Nanobody mutations against an actinomycete ABM domain-containing protein

Target, an ABM domain-containing protein from Actinomycetes: MPYFVEFVHYRTDLPEDRLVALRSAAILAVRDAHPDLLSVPALSRGEDGSWTDVWIYRTQEAAEKANAGAGDIPEFTAFAGALSGVEITAGHMPESAVSPL

Starting nanobody, numbered sequentially along the chain: QVQLQESGGGLVQAGGSLRLSCAAAGRTSSIFLMGWFRQAPGKEREFVGTMLWVYGSAYYADSVKGRFIISRDNAKNTVYLQMNSLKPEDTAVYYCAASEGYDYRSEDDYYWGQGTQVTVSS

Predicted structure:
């Protein structure tokens, strides 16, 4: 089955180091609760100051389960609460498209 | 299969407030968006606002920004619409809507409630 990838676009008033710290704590807590969160390999800042954040799950069903439960994970809600203008695009990644990163 | 049940509609004077509720049941784990549309008599159904469930972010039509507030109760799989500063133009049947898709501006892939009447008298 292909992996499921979410591209999460957002803005924040946080300094970069604070954003990264909150994000790191959220990733660890979400993975602990949802082991099928496989990788969160990239956080990219665009020229307009917005961010693109890449979250990869084993399956779409795994992402749906994690998304439904995210509101009960304090580290995630702390991270999410610092964000504005959140939009998500998503797609399926062929398993053979995996890179060594 | 997601089932949606609205409540809280009624008659209110212009300038007043009303709070709608919508509870989701069934396969709720697949819901990415949950929110509200409305349809006035003789008009097309129009977007009111929605919440991106995982992040708690809400998006609104321009006509209601600043007056309507979407909130949620995760434990009850429930979304609320707080409608303030109501105008006669807000009179419509309000539909709860939930989507498994990511495009909140499209009516494609929405599950719909039965609707609740909101009437704003002058």
């Amino acid at each position: 089955m292909p992996y499921f990838v979410e591209f999460v676009h957002y803005r924040t008033d946080l300094p970069e180091d604070r954003l990264v710290a909150l994000r790191s704590a959220a990733i660890l807590a979400v993975r602990d609760a949802h082991p099928d969160l496989l990788s969160v390999p990239a956080l990219s800042r665009g020229e307009d100051g917005s961010w693109t954040d890449v979250w990869i799950y084993r399956t779409q069903e795994a992402a749906e389960k994690a998304n439904a439960g995210a509101g009960d994970i304090p580290e995630f809600t702390a991270f999410a609460g610092a964000l504005s203008g959140v939009e998500i695009t998503a797609g399926h990644m062929p398993e053979s498209a995996v890179s060594p990163l | 299969q997601v089932q949606l049940q609205e409540s809280g509609g009624g008659l209110v004077q212009a300038g007043g407030s009303l709070r709608l509720s919508c509870a989701a049941a069934g396969r709720t784990s697949s819901i990415f968006l949950m929110g509200w549309f409305r349809q006035a008599p003789g008009k097309e159904r129009e977007f009111v606002g929605t919440m991106l469930w995982v992040y708690g972010s809400a998006y609104y039509a321009d006509s209601v920004k600043g007056r309507f507030i979407i909130s949620r109760d995760n434990a009850k799989n429930t979304v609320y619409l707080q409608m303030n500063s109501l105008k006669p133009e807000d009179t419509a049947v309000y539909y709860c809507a939930a989507s498994e898709g990511y495009d909140y501006r499209s009516e494609d892939d929405y599950y719909w409630g039965q609707g609740t009447q909101v009437t704003v008298s002058s």

All structures and binding effects were computed predictions, not measurements.

The first candidate, Y55G/Y102L, underperformed the starting template in silico and could not be placed reliably. In the template, Y55 in CDR2 rested against the target's largely hydrophobic V8, F76, A80, L83, V86 and I88. Y102 in CDR3 packed against target F4, I88 and A90 and hydrogen-bonded to E6. Losing either aromatic side chain could have been costly.

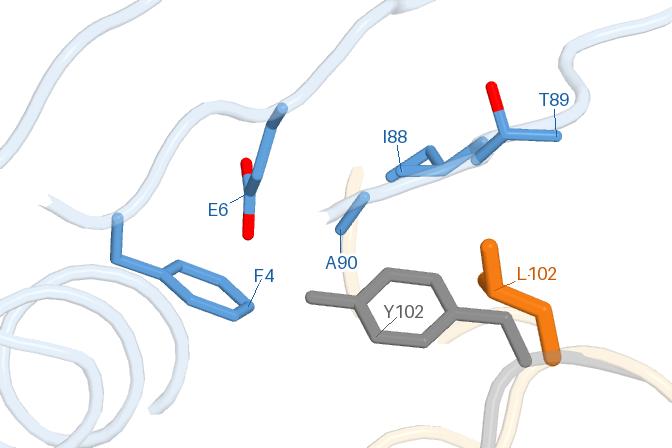
Y102L overlaid on the template's pose near target F4, E6, I88 and A90, with the old side chain gray, the new one orange and target residues blue. Here and below, any dashes link polar atoms that lie close in one sampled model; the discussion ignores those that don't recur across predictions.

For S29T/L52F/Y102F, the predicted effect was negative, and the binding mode was uncertain. S29 in CDR1 had only grazed target E64 and A68, while L52 in CDR2 lay against target V86 and I88. Phenylalanine may have been bulky at 52, and at 102 it lacked the hydroxyl that bonded to target E6.

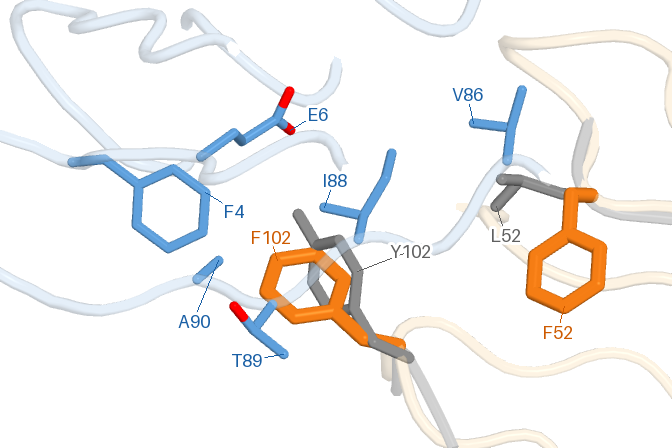
Y102F and L52F overlaid on the template's pose near target E6, V86 and I88.

S30R/Y59R/Y102R was predicted to weaken binding and gave no dependable pose. S30 in CDR1 had brushed target E64, and Y59 in CDR2 had hydrogen-bonded to the target's V86 backbone. Arginine can pair with glutamates, but at 102 it may have been a poor substitute for a ring on nonpolar surface.

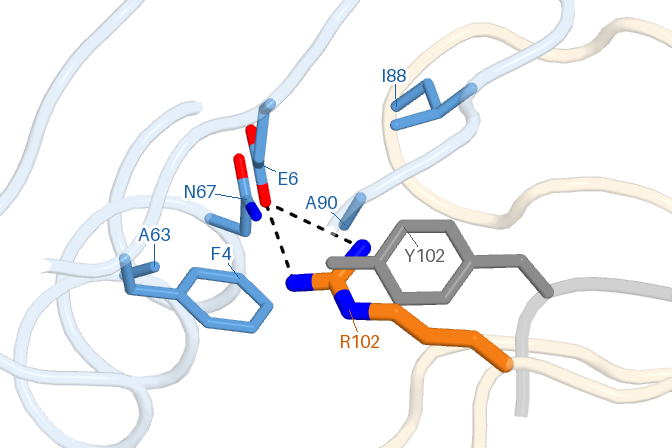
Y102R near target F4, E6, N67 and I88.

V54H/Y102I/R105H underperformed in silico, with no clear placement. V54 in CDR2 had packed against target N67 and F76, whereas R105 in CDR3 had no consistent contact. Histidine added bulk and polarity beside target F76, and isoleucine could not hydrogen-bond to target E6, so either was a plausible cause.

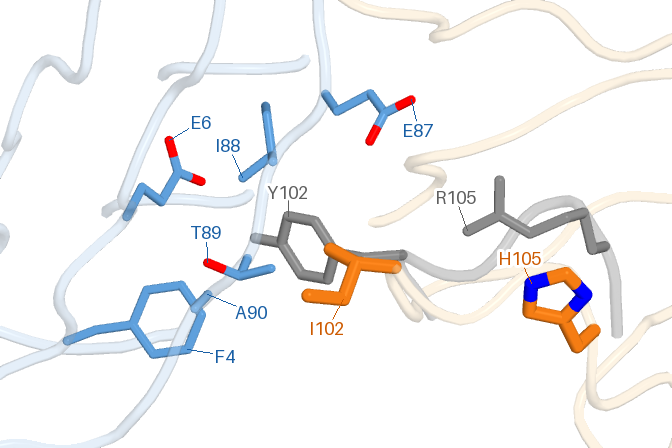
Y102I and R105H overlaid on the template's pose near target E6, E87 and I88.

The predicted effect of S29D/S57T/R105L was negative, and the pose was unresolved. S57 in CDR2 had only skimmed target V86, so all the mutated positions were peripheral and their contacts explained little. Aspartate at 29 may have been repelled by target E64.

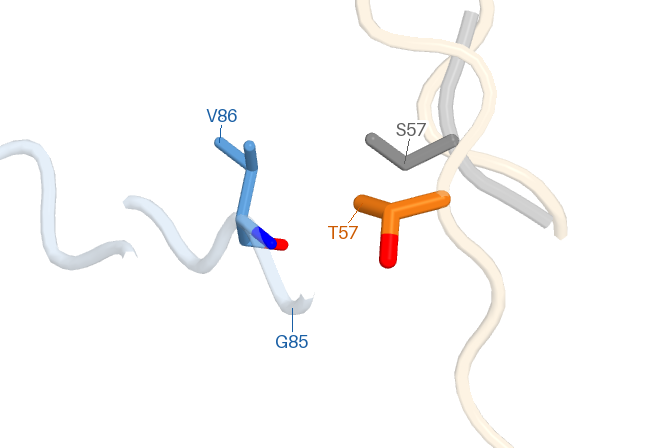
S57T beside target G85 and V86.

S30L/Y104L was predicted to weaken binding. S30 had lightly touched target E64, as Y104 in CDR3 had target E87, and the candidate lacked a trustworthy pose. Leucine offers a carboxylate no polar partner, though such faint contacts left the cause unclear.

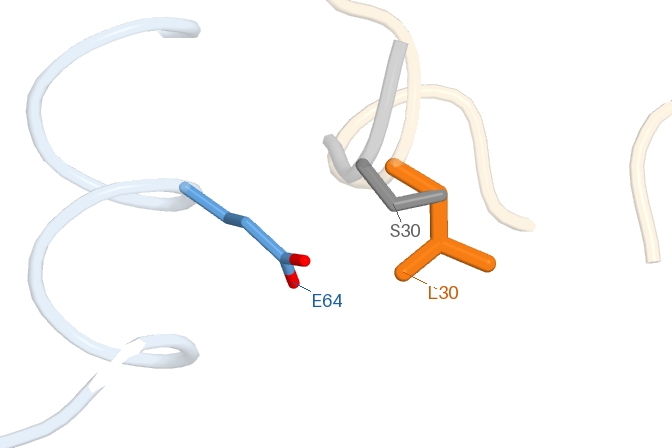
S30L overlaid on the template's pose beside target E64.

With Y55D/Y102W/Y104F, the nanobody underperformed in silico and found no convincing orientation. Aspartate would have put a charge on the hydrophobic patch covered by Y55. Tryptophan at 102 was larger than tyrosine and lacked its hydroxyl, while phenylalanine at 104 altered only a marginal contact with target E87.

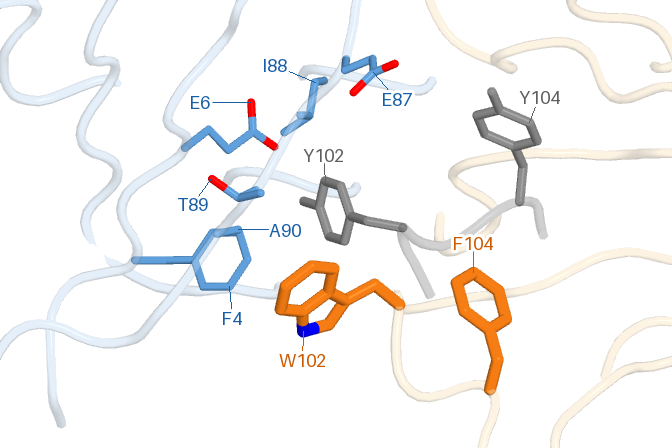
Y102W and Y104F overlaid on the template's pose near target E6, E87 and I88.

S30Y/F32L/L52Y had a negative predicted effect, and its placement was unreliable. F32 in CDR1 had packed against target N67. Leucine shortened that side chain, while tyrosine enlarged both the peripheral position 30 and position 52, where it may have crowded target V86 and I88.

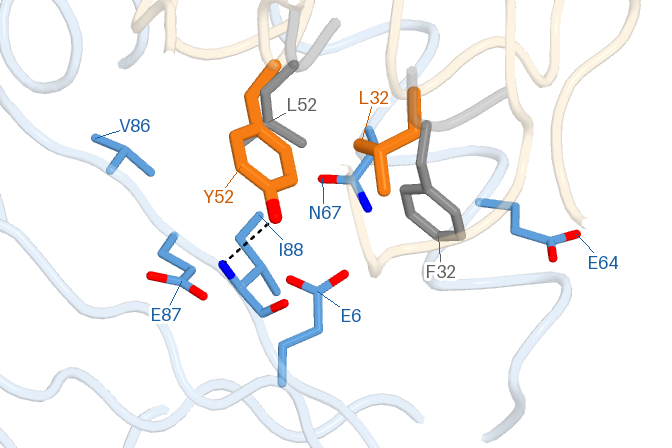
L52Y and F32L near target N67, V86 and I88.

S29W/Y55F was predicted to weaken binding, with no well-defined pose. Phenylalanine preserved the ring that had covered the target's hydrophobic patch and removed only the hydroxyl. Either that group mattered or tryptophan fitted poorly near target E64 and A68.

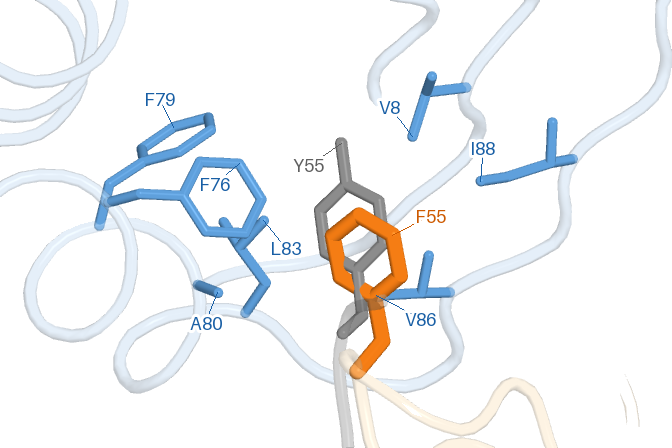
Y55F among target V8, F76, A80, L83, V86 and I88.

S30G/Y59R/G101K outperformed the template in silico by a wide margin. In CDR3, where G101 had made no consistent contact, K101 formed a salt bridge with target E64. R59 gave up tyrosine's bond to the target V86 backbone and grazed E87, and the light contact at 30 shifted from target E64 to A68. Binder Y102 gained packing against target E6 and a hydrogen bond to N67. Charge complementarity probably helped, though no mutation was tested alone. This candidate became the template.

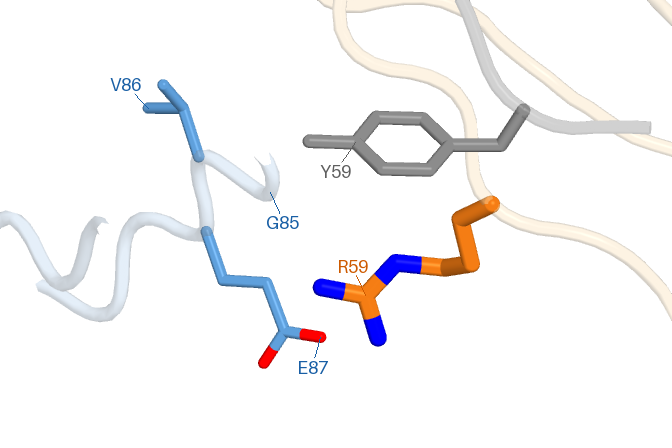
Y59R beside target G85, V86 and E87.

Y104R/R105D was predicted to strengthen binding. Y104 had no lasting contact in this template, but R104 packed against target E87, formed a salt bridge with it and hydrogen-bonded to the V86 backbone. Position 105 stayed off the target. Binder F32 traded target I88 for E64, and Y102 lost its packing on target F4. Arginine's reach and charge offered the likeliest explanation, and both mutations were carried forward.

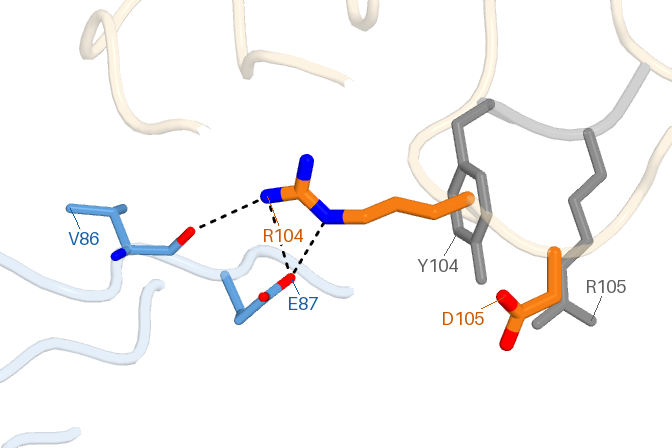
Y104R and R105D near target V86 and E87.

S57N/E100L/R104S underperformed the updated template in silico. Serine at 104 lost all of arginine's interactions, a plausible cause. S57 by now packed against target V86 and hydrogen-bonded to its backbone; N57 kept the packing but bonded to the target's L83 backbone instead. Position 100 in CDR3 made no consistent contact either way. Binder F32 returned from target E64 to I88, and Y102 regained target F4.

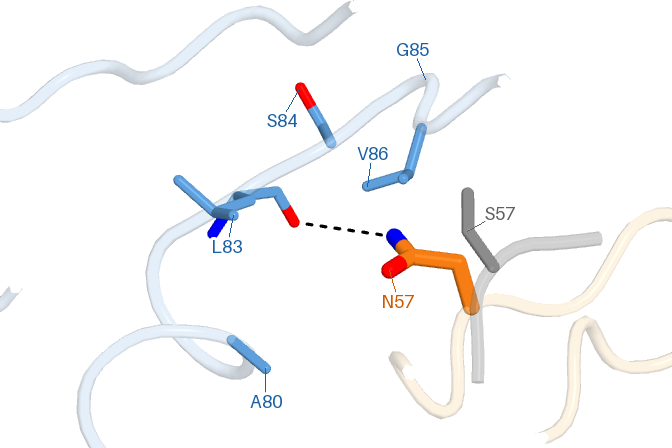
S57N near target L83, G85 and V86.

The predicted effect of R59Y/S106N/D109K was strongly negative. R59 had formed a salt bridge with target E87 in the template. Tyrosine replaced this with hydrogen bonds to the target's G85 and V86 backbone and packing on G85, while binder R104 lost its bond to V86. CDR3 positions 106 and 109 stayed out of contact. The charge pair appeared more valuable than tyrosine's contacts, although indirect effects on CDR3 remained possible.

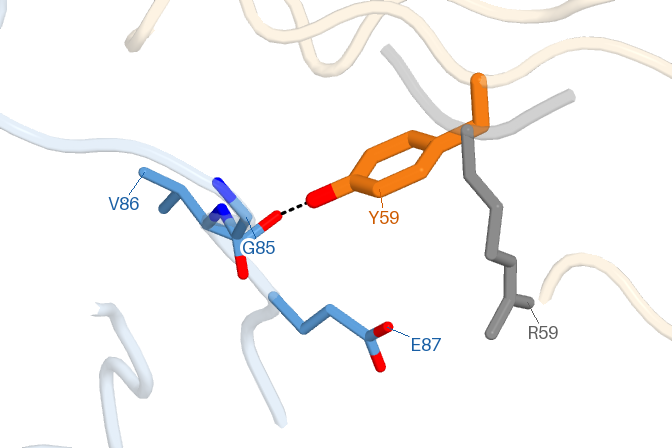
R59Y beside target G85, V86 and E87.

F32H/Y55E/E100P was predicted to weaken binding sharply and yielded no credible pose. F32 had packed against target E64, and E100 had no regular partner. Glutamate at 55 would have brought a charge to the hydrophobic patch, and proline may have distorted CDR3.

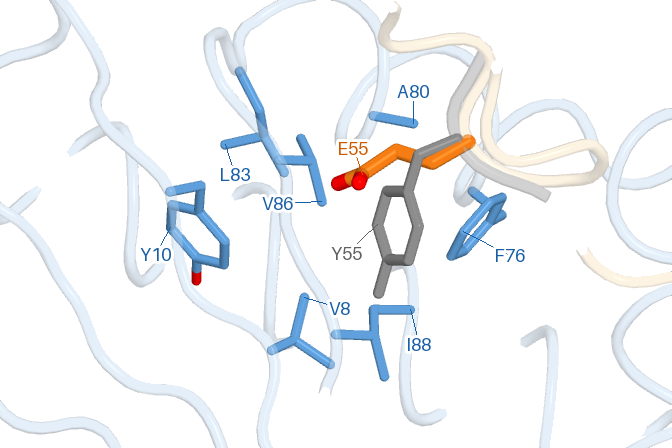
Y55E overlaid on the template's pose among target V8, F76, L83, V86 and I88.

S29N/L52F/S57N fell far short of the template in silico. N29 still grazed target E64 and A68, and F52 packed against target V86, E87 and I88 as leucine had. N57 kept its packing but lost serine's hydrogen bond to the target V86 backbone, while binder F32 gained target N67. The lost bond or strain from the larger ring may have contributed, but the contacts hardly explained so large a drop.

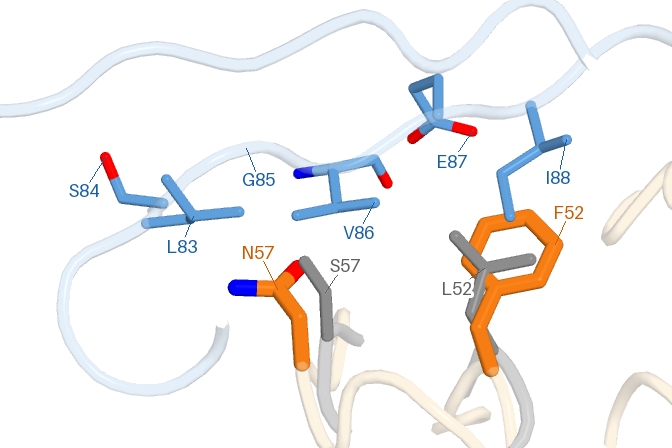
L52F and S57N near target V86, E87 and I88.

For S29T/F32T/M34R, the predicted effect was positive. T29 packed against target E64, which serine had only brushed, perhaps helped by its extra methyl group. T32 gave up phenylalanine's contact with that glutamate, and CDR1 position 34 had no consistent contact before or after. Binder Y102 stopped packing against target E6 but kept its hydrogen bond. These changes only partly explained the gain. The candidate became the template.

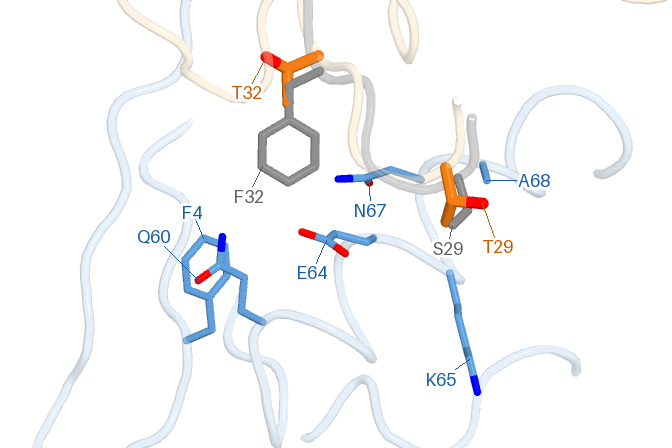
S29T and F32T near target E64, N67 and A68.

S57L/Y102W/R104T had a strongly negative predicted effect and no reliable pose. The mutations replaced S57 and R104, both bonded to the target V86 backbone, and Y102, bonded to target E6 and N67 and packed against I88 and A90. Threonine also could not sustain the salt bridge to target E87. The combined loss of polar anchors probably mattered.

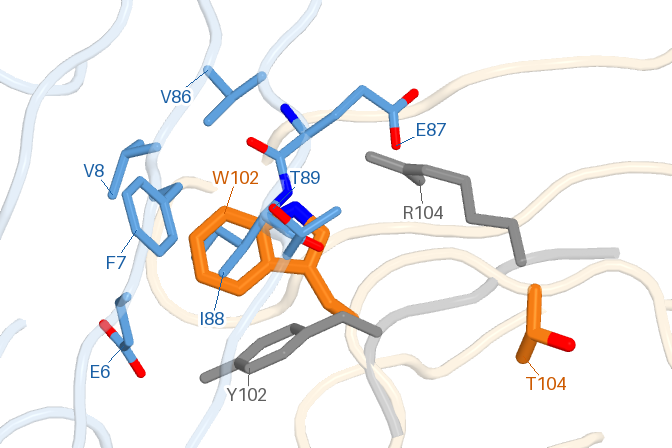
Y102W and R104T overlaid on the template's pose near target E6, V86, E87 and I88.

The best design overall carried S29T/S30G/F32T/M34R/Y59R/G101K/Y104R/R105D. It far outperformed the starting nanobody in silico, and its interface was predicted with confidence.

Final sequence: QVQLQESGGGLVQAGGSLRLSCAAAGRTTGITLRGWFRQAPGKEREFVGTMLWVYGSARYADSVKGRFIISRDNAKNTVYLQMNSLKPEDTAVYYCAASEKYDRDSEDDYYWGQGTQVTVSS

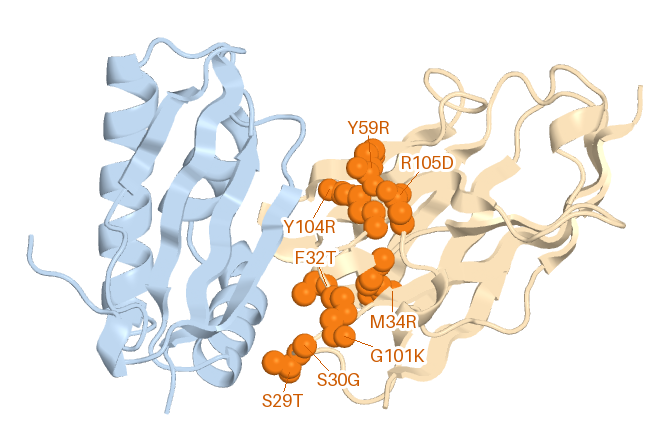
The final complex, with the target pale blue, the binder pale orange and side chains that differ from the start as orange spheres.

The predictions favored a hydrophobic center with polar anchors around it, though mutations always came in groups and individual roles remained inferences. Binder Y55 covered target V8, F76, A80, L83, V86 and I88, flanked by the aliphatic L52 and V54. Binder Y102 combined a ring against target I88 and A90 with hydrogen bonds to E6 and N67. Every candidate that replaced any of these residues underperformed in silico.

At the edge, the predictions favored arginines at binder 59 and 104 to pair with target E87, a small serine at 57 to bond with the target V86 backbone, and threonine at 29 against target E64. Binder K101 arrived with a large predicted gain, but its salt bridge to E64 was not among the final contacts. The changes to avoid, by these predictions, were acidic or tiny residues at 55, aromatic rings at 52, larger side chains at 57, loss of tyrosine at 102, and removal of either arginine facing target E87.